# Fitting a minibinder to a helix of a winged helix-turn-helix regulator

A helix surfaced with alanine, glycine and serine poses an awkward chemical problem. Such small side chains offer little to grip, so a partner must lie close against them while also accommodating the longer polar groups nearby. A site of this kind occurs on the target considered here, a winged helix-turn-helix transcriptional regulator from Ideonella dechloratans.

Target sequence, which may be one domain of the protein: MPASPSPIDPDELGAALGELRGLLGRLQRRLRSQSELRQFNTAQVAVFHHLIRHEDATVAELAQVEHMRPQSMGAVVASLQALGLVQGRPDPGDGRKVLLSLTAAGRRAVHDSRASRDDWLLAAVSRLCSPQEQALLVQAVPLLARLADAED

Starting minibinder, 67 residues long: GAAEGLEDFAEFFPRDDLELLRAFLRAYRQVQDPDDDDPMTDEEFDTIESFLEQGLTYDEILAYFSQ

The predicted pose of the binder on its target:
């Protein structure tokens, strides 16, 4: 490791962070374009992610988690069921409730989206970055995670 | 009610995709909150299905419920 670096000029750091903010947005949009989920709105994607993590849920539970009215979440779920990506079944403990889960097609869509996005990014980094630059990216991950997890 | 449900469909899908409309309404009926302020009734669902079997368009069906 080289000797301890001098502190970066606050003005230079501020400018770099402004550019980083813009680049993060552009990179996120690029990653989304590599995903089959790109045609879904934010609420639809949230339903996919919830059902992957928790296996099933009711509309009321989804509405609560996403801070949406049950009626609005019902429409989101109905759109995904119409596409064959979400299915419903009666709750055996309460026949008035409907338990929602991903279909095989829904799980494949999420899996293919993740694989396509991850394959693209790995390929891009492998082609465009030197081994030293790749090491730098790996070191940056925990710094970005710390910023992403910061309390308000 | 029926007009609101048809408008909800149009937020996600083209108005002229009547197979998706049928599938959406089936799912919407299943997940609808029965304590909602203005839920679609079974009669309204059955009426829409009858109109689709008769070959009415989305706009014609929406107009019927929007009087």
């Amino acid at each position: 490791m080289p000797a301890s670096p001098s502190p970066i000029d606050p003005d230079e750091l501020g400018a770099a962070l402004g550019e980083l903010r813009g680049l993060l947005g552009r990179l996120q949009r690029r990653l989304r374009s590599q995903s089959e989920l790109r045609q879904f709105n934010t609420a639809q994607v949230a339903v996919f992610h919830h059902l992957i993590r928790h296996e099933d849920a009711t509309v009321a539970e989804l509405a609560q988690v996403e801070h949406m009215r049950p009626q609005s979440m019902g429409a989101v779920v109905a759109s995904l069921q119409a596409l064959g990506l979400v299915q419903g079944r009666p709750d055996p403990g309460d026949g008035r409730k409907v338990l929602l889960s991903l279909t095989a097609a829904g799980r494949r869509a999420v899996h293919d989206s993740r694989a396509s996005r991850d394959d693209w990014l790995l390929a891009a980094v492998s082609r465009l970055c030197s081994p030293q630059e790749q090491a730098l990216l790996v070191q940056a991950v925990p710094l970005l995670a710390r910023l992403a997890d910061a309390e308000d | 009610g029926a007009a609101e449900g048809l408008e909800d469909f149009a937020e996600f899908f083209p108005r002229d995709d009547l197979e998706l409309l049928r599938a959406f309404l089936r799912a919407y009926r299943q997940v609808q909150d029965p304590d909602d302020d203005d839920p679609m009734t079974d009669e309204e669902f059955d009426t829409i299905e009858s109109f689709l079997e008769q070959g009415l368009t989305y706009d014609e069906i929406l107009a019927y419920f929007s009087q």

Nothing here is measured experimentally; all structures and effects on binding are computational predictions.

The site centers on target G74, A75, A78, S79 and A82. In the starting model, binder helix 1 approaches it with E4, D8 and F12, followed by F13 in a loop. Helix 2 contributes L20, A23, F24, A27, Y28, Q30 and V31, and the next loop adds D36. Each step mutates the incumbent, meaning the best design so far, and is judged against it.

## The helical face and its surroundings

Step 1 makes the mutation Q54R, and the modelled interface deteriorates. Binder Q54 sits in helix 3 and has no consistent contact with the target, yet the arginine variant cannot be placed reliably. The added positive charge might act indirectly, but the contacts do not explain the result.

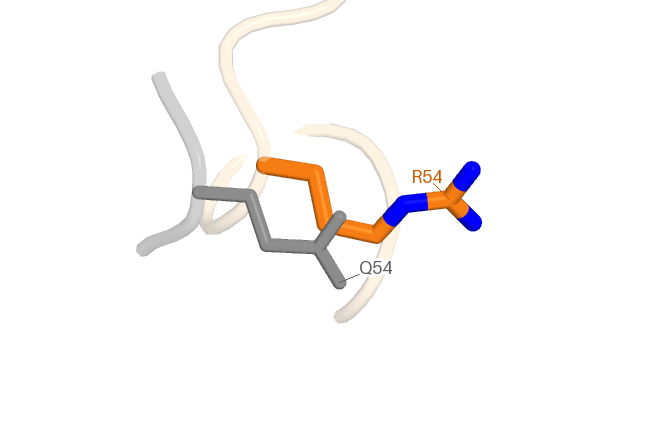
Close-up of Q54R, with the old side chain gray and the new one orange; target residues, blue in close-ups, are here too distant to be drawn. Each close-up shows one of several predicted models, with close polar atoms joined by dashes; some don't hold up in repeat predictions, and the text doesn't count them.

Step 2, Q30E, is far inferior by the score. In the incumbent, binder Q30 reaches from helix 2 to hydrogen-bond with target Q81 and rest against V98. Glutamate has nearly the same shape, but it carries a negative charge and cannot donate a hydrogen bond. Either difference could be responsible, though the variant's position is too uncertain to show what E30 does.

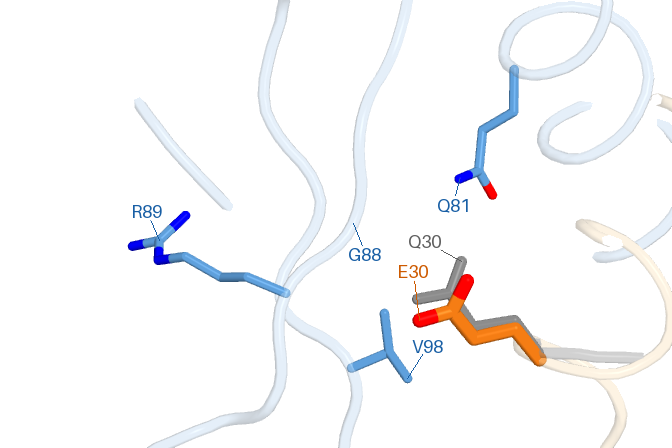
Q30E, with the variant laid onto the earlier design's pose, beside target Q81, G88, R89 and V98.

With F12T in step 3, the modelled interface deteriorates. The ring of binder F12 spans target Q44, A75, V76 and S79, whereas threonine only grazes N41, Q44 and S79. A short side chain apparently cannot cover the nonpolar patch at A75 and V76, and a new contact between binder P34 and target R96 does not compensate.

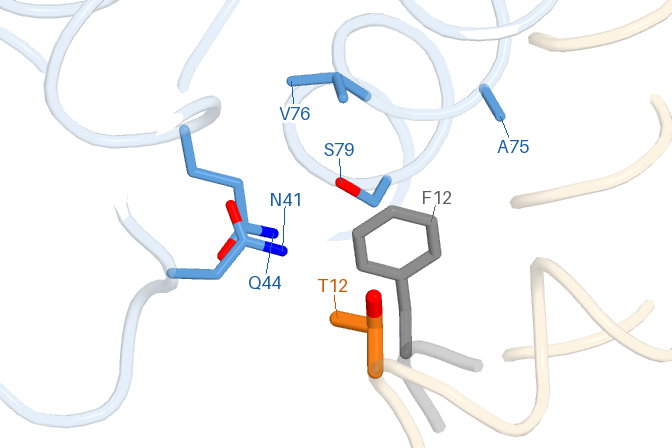
F12T among target N41, Q44, A75, V76 and S79.

Step 4 combines F13Y + D36N and proves greatly inferior by the score. Both are binder loop positions: F13 lies against target S79, A82 and L83, and D36 against Q71. Tyrosine adds a hydroxyl near a mostly nonpolar patch, while asparagine removes a charge. No dependable arrangement of the complex emerges, and the two effects cannot be separated.

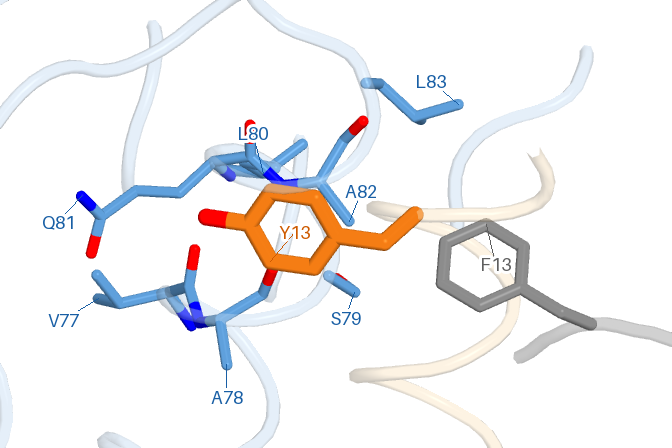
F13Y, superimposed on the earlier design's pose, alongside target residues V77 through L83.

In step 5, Y28R makes the modelled interface deteriorate sharply. Binder Y28, in helix 2, covers target A75 and A78, while the arginine variant has no trustworthy placement. A flat ring probably suits those two methyl groups better than a flexible chain whose charged tip needs water or a polar partner.

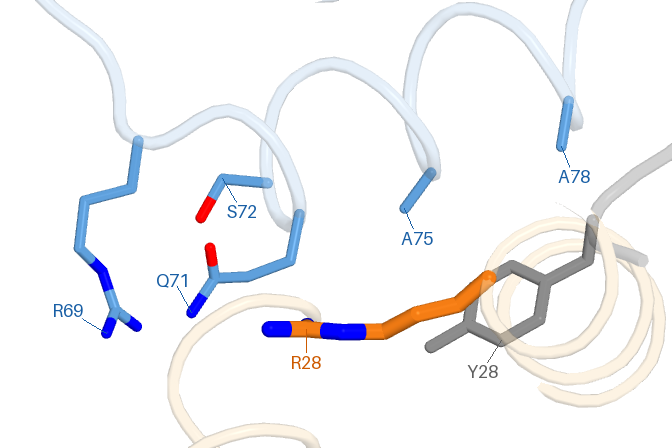
Y28R with target R69, Q71, S72, A75 and A78.

Step 6 introduces F24Y + Y28Q, a pair that is far inferior by the score. Both original binder rings lie on target A75 and A78, and F24 also meets S79. The mutations add a hydroxyl to one ring and replace the other with an amide, leaving the binding geometry unresolved. Extra polarity over the alanines is a plausible cause, although neither mutation is isolated. The starting design remains the incumbent.

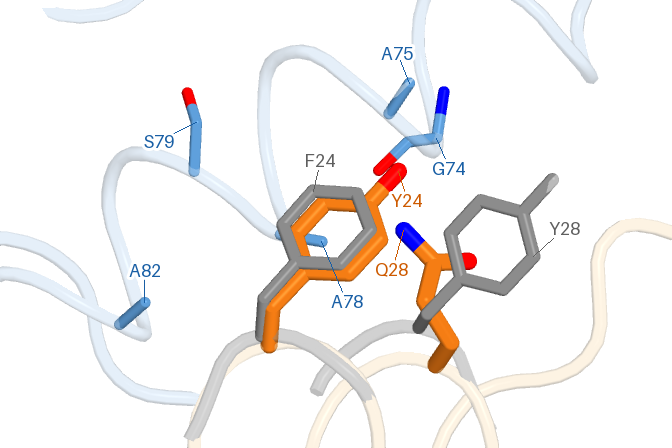
F24Y + Y28Q, overlaid on the earlier design's pose, with target G74, A75, A78, S79 and A82.

## Helix 1 beside target Q71

Step 7 makes the mutation G5V, and the modelled interface improves. Binder G5 has no persistent target contact, and valine only brushes Q71. Elsewhere, binder D35 gains a salt bridge with target R96, while binder Q30 and D36 lose their packing against V98 and Q71, respectively. Replacing a flexible glycine may steady helix 1 or shift how the binder sits, so the benefit could be indirect. G5V is carried forward.

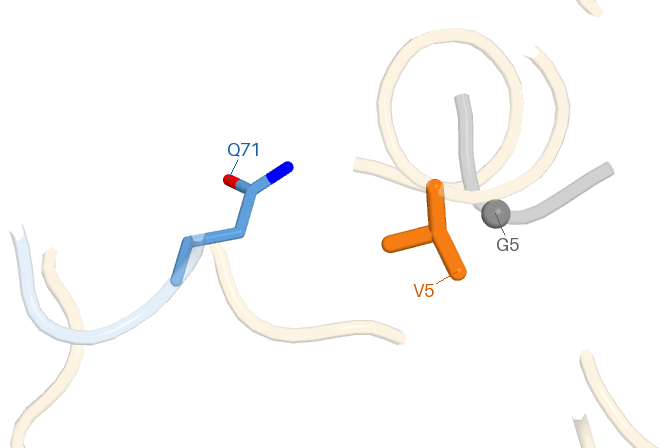
G5V next to target Q71.

Step 8, D8L, is superior by the score. Binder D8 rests on target A75, and leucine keeps that contact while extending to Q71. Binder Q30 regains its contact with target V98, although a salt bridge that the incumbent makes between binder E4 and target R69 disappears. Holding a carboxylate against a methyl group costs hydration and returns no hydrogen bond, so a hydrocarbon side chain is probably the better match. The incumbent now carries G5V + D8L.

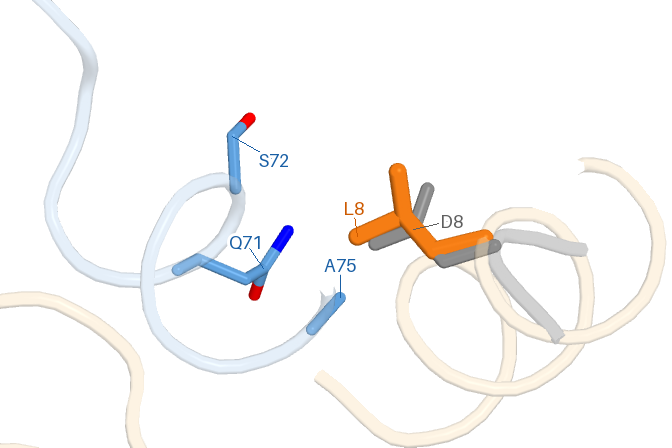
D8L beside target Q71, S72 and A75.

## The aromatic cluster and its neighbors

With G1Y + F24V in step 9, the modelled interface deteriorates severely. In the incumbent, the backbone of binder G1 hydrogen-bonds to target Q71, and F24 covers A75, A78 and S79. The variant cannot be positioned with confidence. Valine may be too short to replace the ring, and its branching is less favorable in a helix, but the bulky new residue at the amino terminus could also contribute.

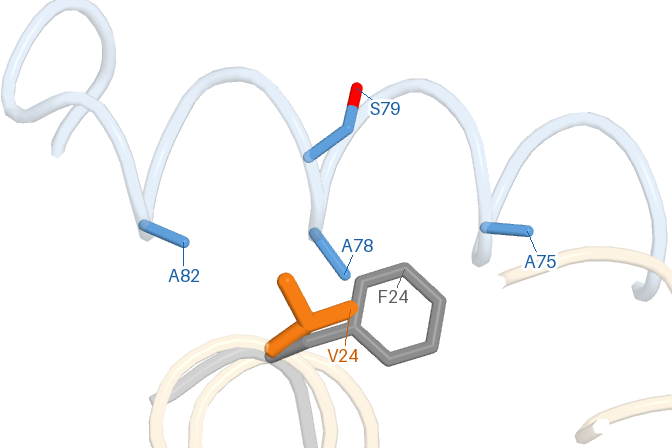
F24V facing target A75, A78, S79 and A82.

Step 10 tests F24W, which is inferior by the score. Tryptophan preserves the contacts with target A75, A78 and S79 and adds a hydrogen bond to the A75 backbone. However, binder A23 loses touch with target A82. The larger ring may prop the helices apart, illustrating how an added hydrogen bond can accompany a poorer overall fit.

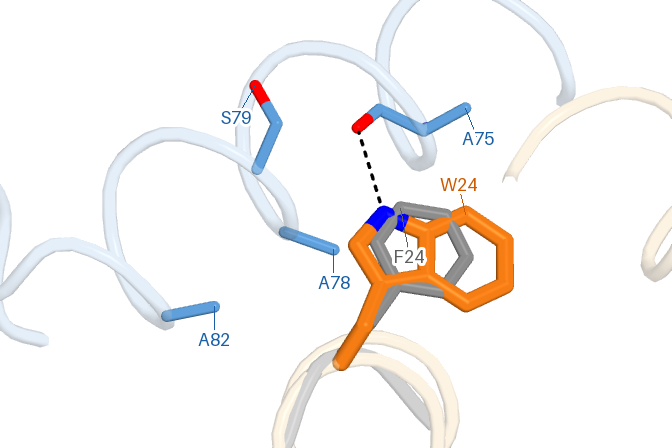
F24W with target A75, A78, S79 and A82.

Step 11 pairs F13Y + A27V, and the modelled interface deteriorates greatly. Binder F13 meets target S79, A82 and L83, while A27 in helix 2 fits against A78 and Q81. The variant yields no reliable geometry. Valine could crowd a space suited to alanine. F13Y also appears in step 4, which casts suspicion on its hydroxyl, but in both cases a second mutation obscures the cause.

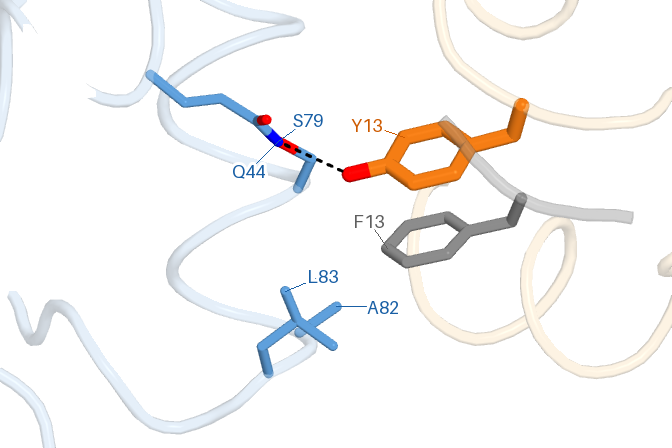
F13Y near target Q44, S79, A82 and L83.

In step 12, F24Q gives a design that is inferior by the score. Glutamine retains target A78 and S79 but trades packing on A75 for a hydrogen bond to its backbone. Binder Q30 lets go of target Q81 and V98. There are gains too, as binder E4 forms a salt bridge with R69, F9 meets A75 and D36 meets Q71, but they do not suffice. Taken with the other variants at position 24, this suggests that both the size and the wholly nonpolar ring of phenylalanine matter.

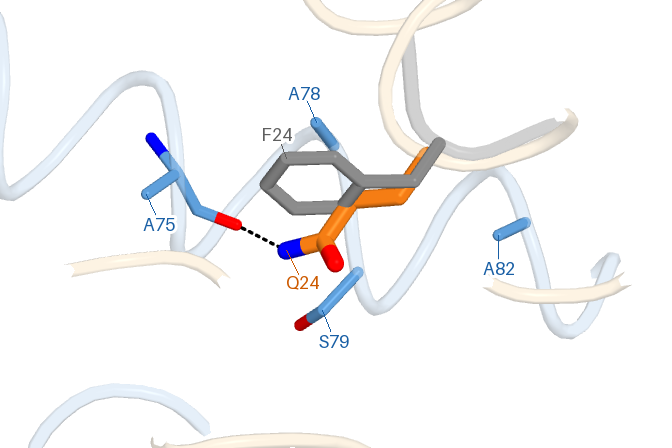
F24Q opposite target A75, A78, S79 and A82.

Step 13 applies E4D + F13M, and the modelled interface deteriorates. Locally little changes: either acid at binder position 4 just skims target Q71, and methionine reaches S79, A82 and L83 as phenylalanine does. Binder F12 gains target N41, while Q30 loses its hydrogen bond to Q81 and its contact with V98. A small shift in seating may be involved, but it cannot be assigned to either mutation.

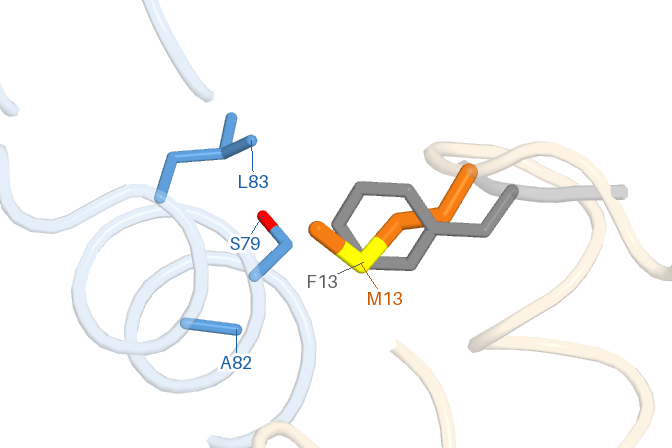
F13M against target S79, A82 and L83.

Step 14, L8G + F12Q, is much inferior by the score. Glycine gives up leucine's contact with target Q71 and scarcely reaches A75. Glutamine hydrogen-bonds to target N41 and Q44 and still meets S79, but no longer covers A75 or V76. Binder F13 and A23 both lose target A82, and Q30 loses V98. New interactions link binder E4 to target R69, V31 to L100 and the D38 backbone to Q71. The likely lesson is that these scattered gains cannot replace the nonpolar face of helix 1. The incumbent is still G5V + D8L.

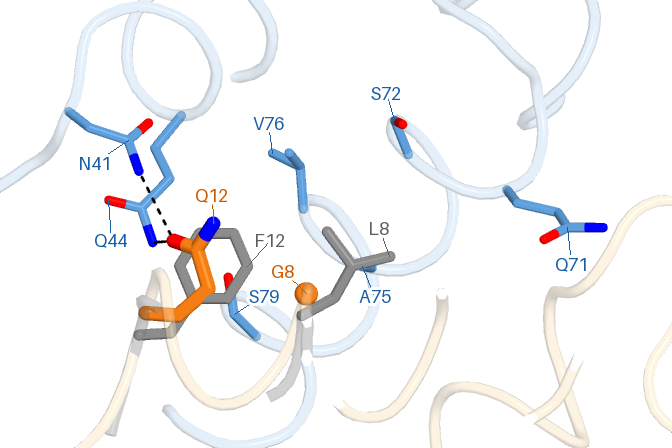
L8G + F12Q with target N41, Q44, Q71, S72, A75, V76 and S79.

## The flanks at target R96 and A82

Step 15 introduces D35Y, and the modelled interface deteriorates. Binder D35, in the loop after helix 2, forms a salt bridge with target R96. Tyrosine instead hydrogen-bonds to target D94 and leans on K97. Pairing opposite charges appears to be worth more here than these substitute contacts.

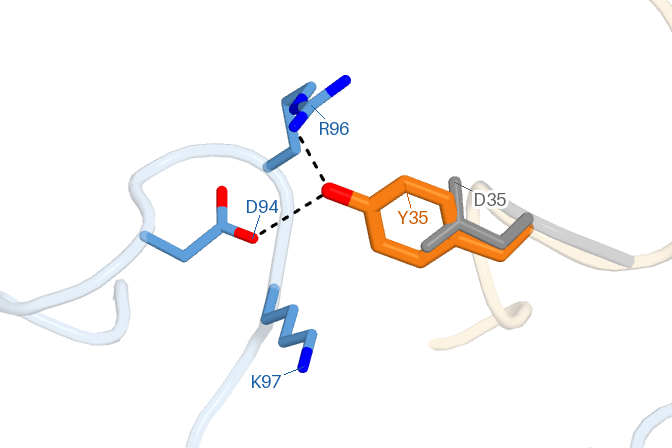
D35Y beside target D94, R96 and K97.

With L20M + E53D in step 16, the modelled interface improves. Binder L20 in helix 2 makes only glancing contact with target A82, whereas methionine settles against it, and binder F13 and A23 cease to pack there. Position 53 in helix 3 makes no consistent target contact with either acid. The longer, flexible methionine may reach A82 more comfortably, but an indirect contribution from E53D cannot be excluded. Both mutations are kept.

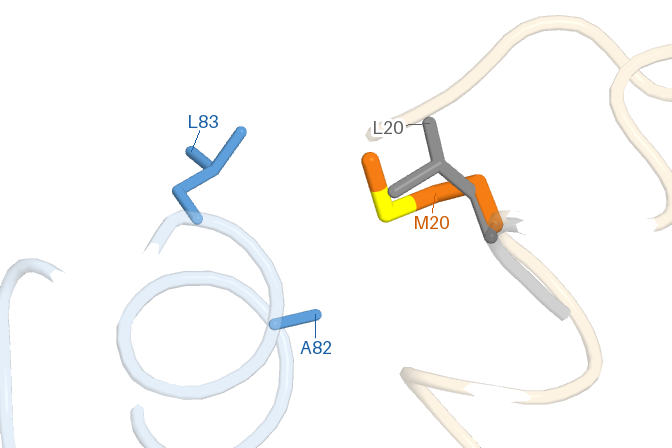
L20M next to target A82 and L83.

## The assembled interface

The best design overall carries G5V + D8L + L20M + E53D. It is far superior to the starting design by the score, and its interface is predicted with confidence.

Final sequence: GAAEVLELFAEFFPRDDLEMLRAFLRAYRQVQDPDDDDPMTDEEFDTIESFLDQGLTYDEILAYFSQ

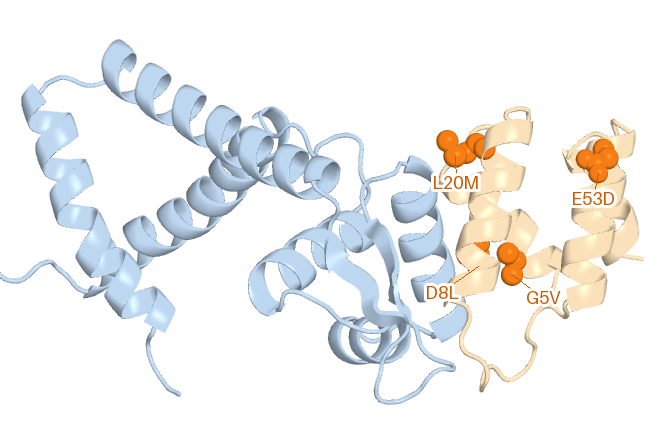
The whole final complex, with the target pale blue, the binder pale orange and the side chains that differ from the start shown as orange spheres.

## What this target wants from a binder

The predictions favor a close nonpolar cover over the target's small helical residues. Binder F12 spans target Q44, A75, V76 and S79, while F24 and Y28 lie over A75 and A78, and F13 meets S79 and L83. Leucine is preferred to aspartate at binder position 8, and valine to glycine at position 5. Binder A27, V31 and M20 extend the packing, although V31 is never varied and the evidence for the other two comes only from paired mutations.

Polar interactions belong at the rim, where binder E4 hydrogen-bonds to target Q71 and an acidic side chain at binder position 35 pairs with target R96.

For predicted binding, the changes to avoid are a short polar residue in place of F12, a larger ring or polar side chain in place of F24, arginine at position 28, glutamate at position 30 and tyrosine in place of D35. Tyrosine at position 13 is suspect, and even the distant Q54R is disfavored. At the center of this site, the models prefer a well-fitted nonpolar ring to a replacement that adds hydrogen bonds.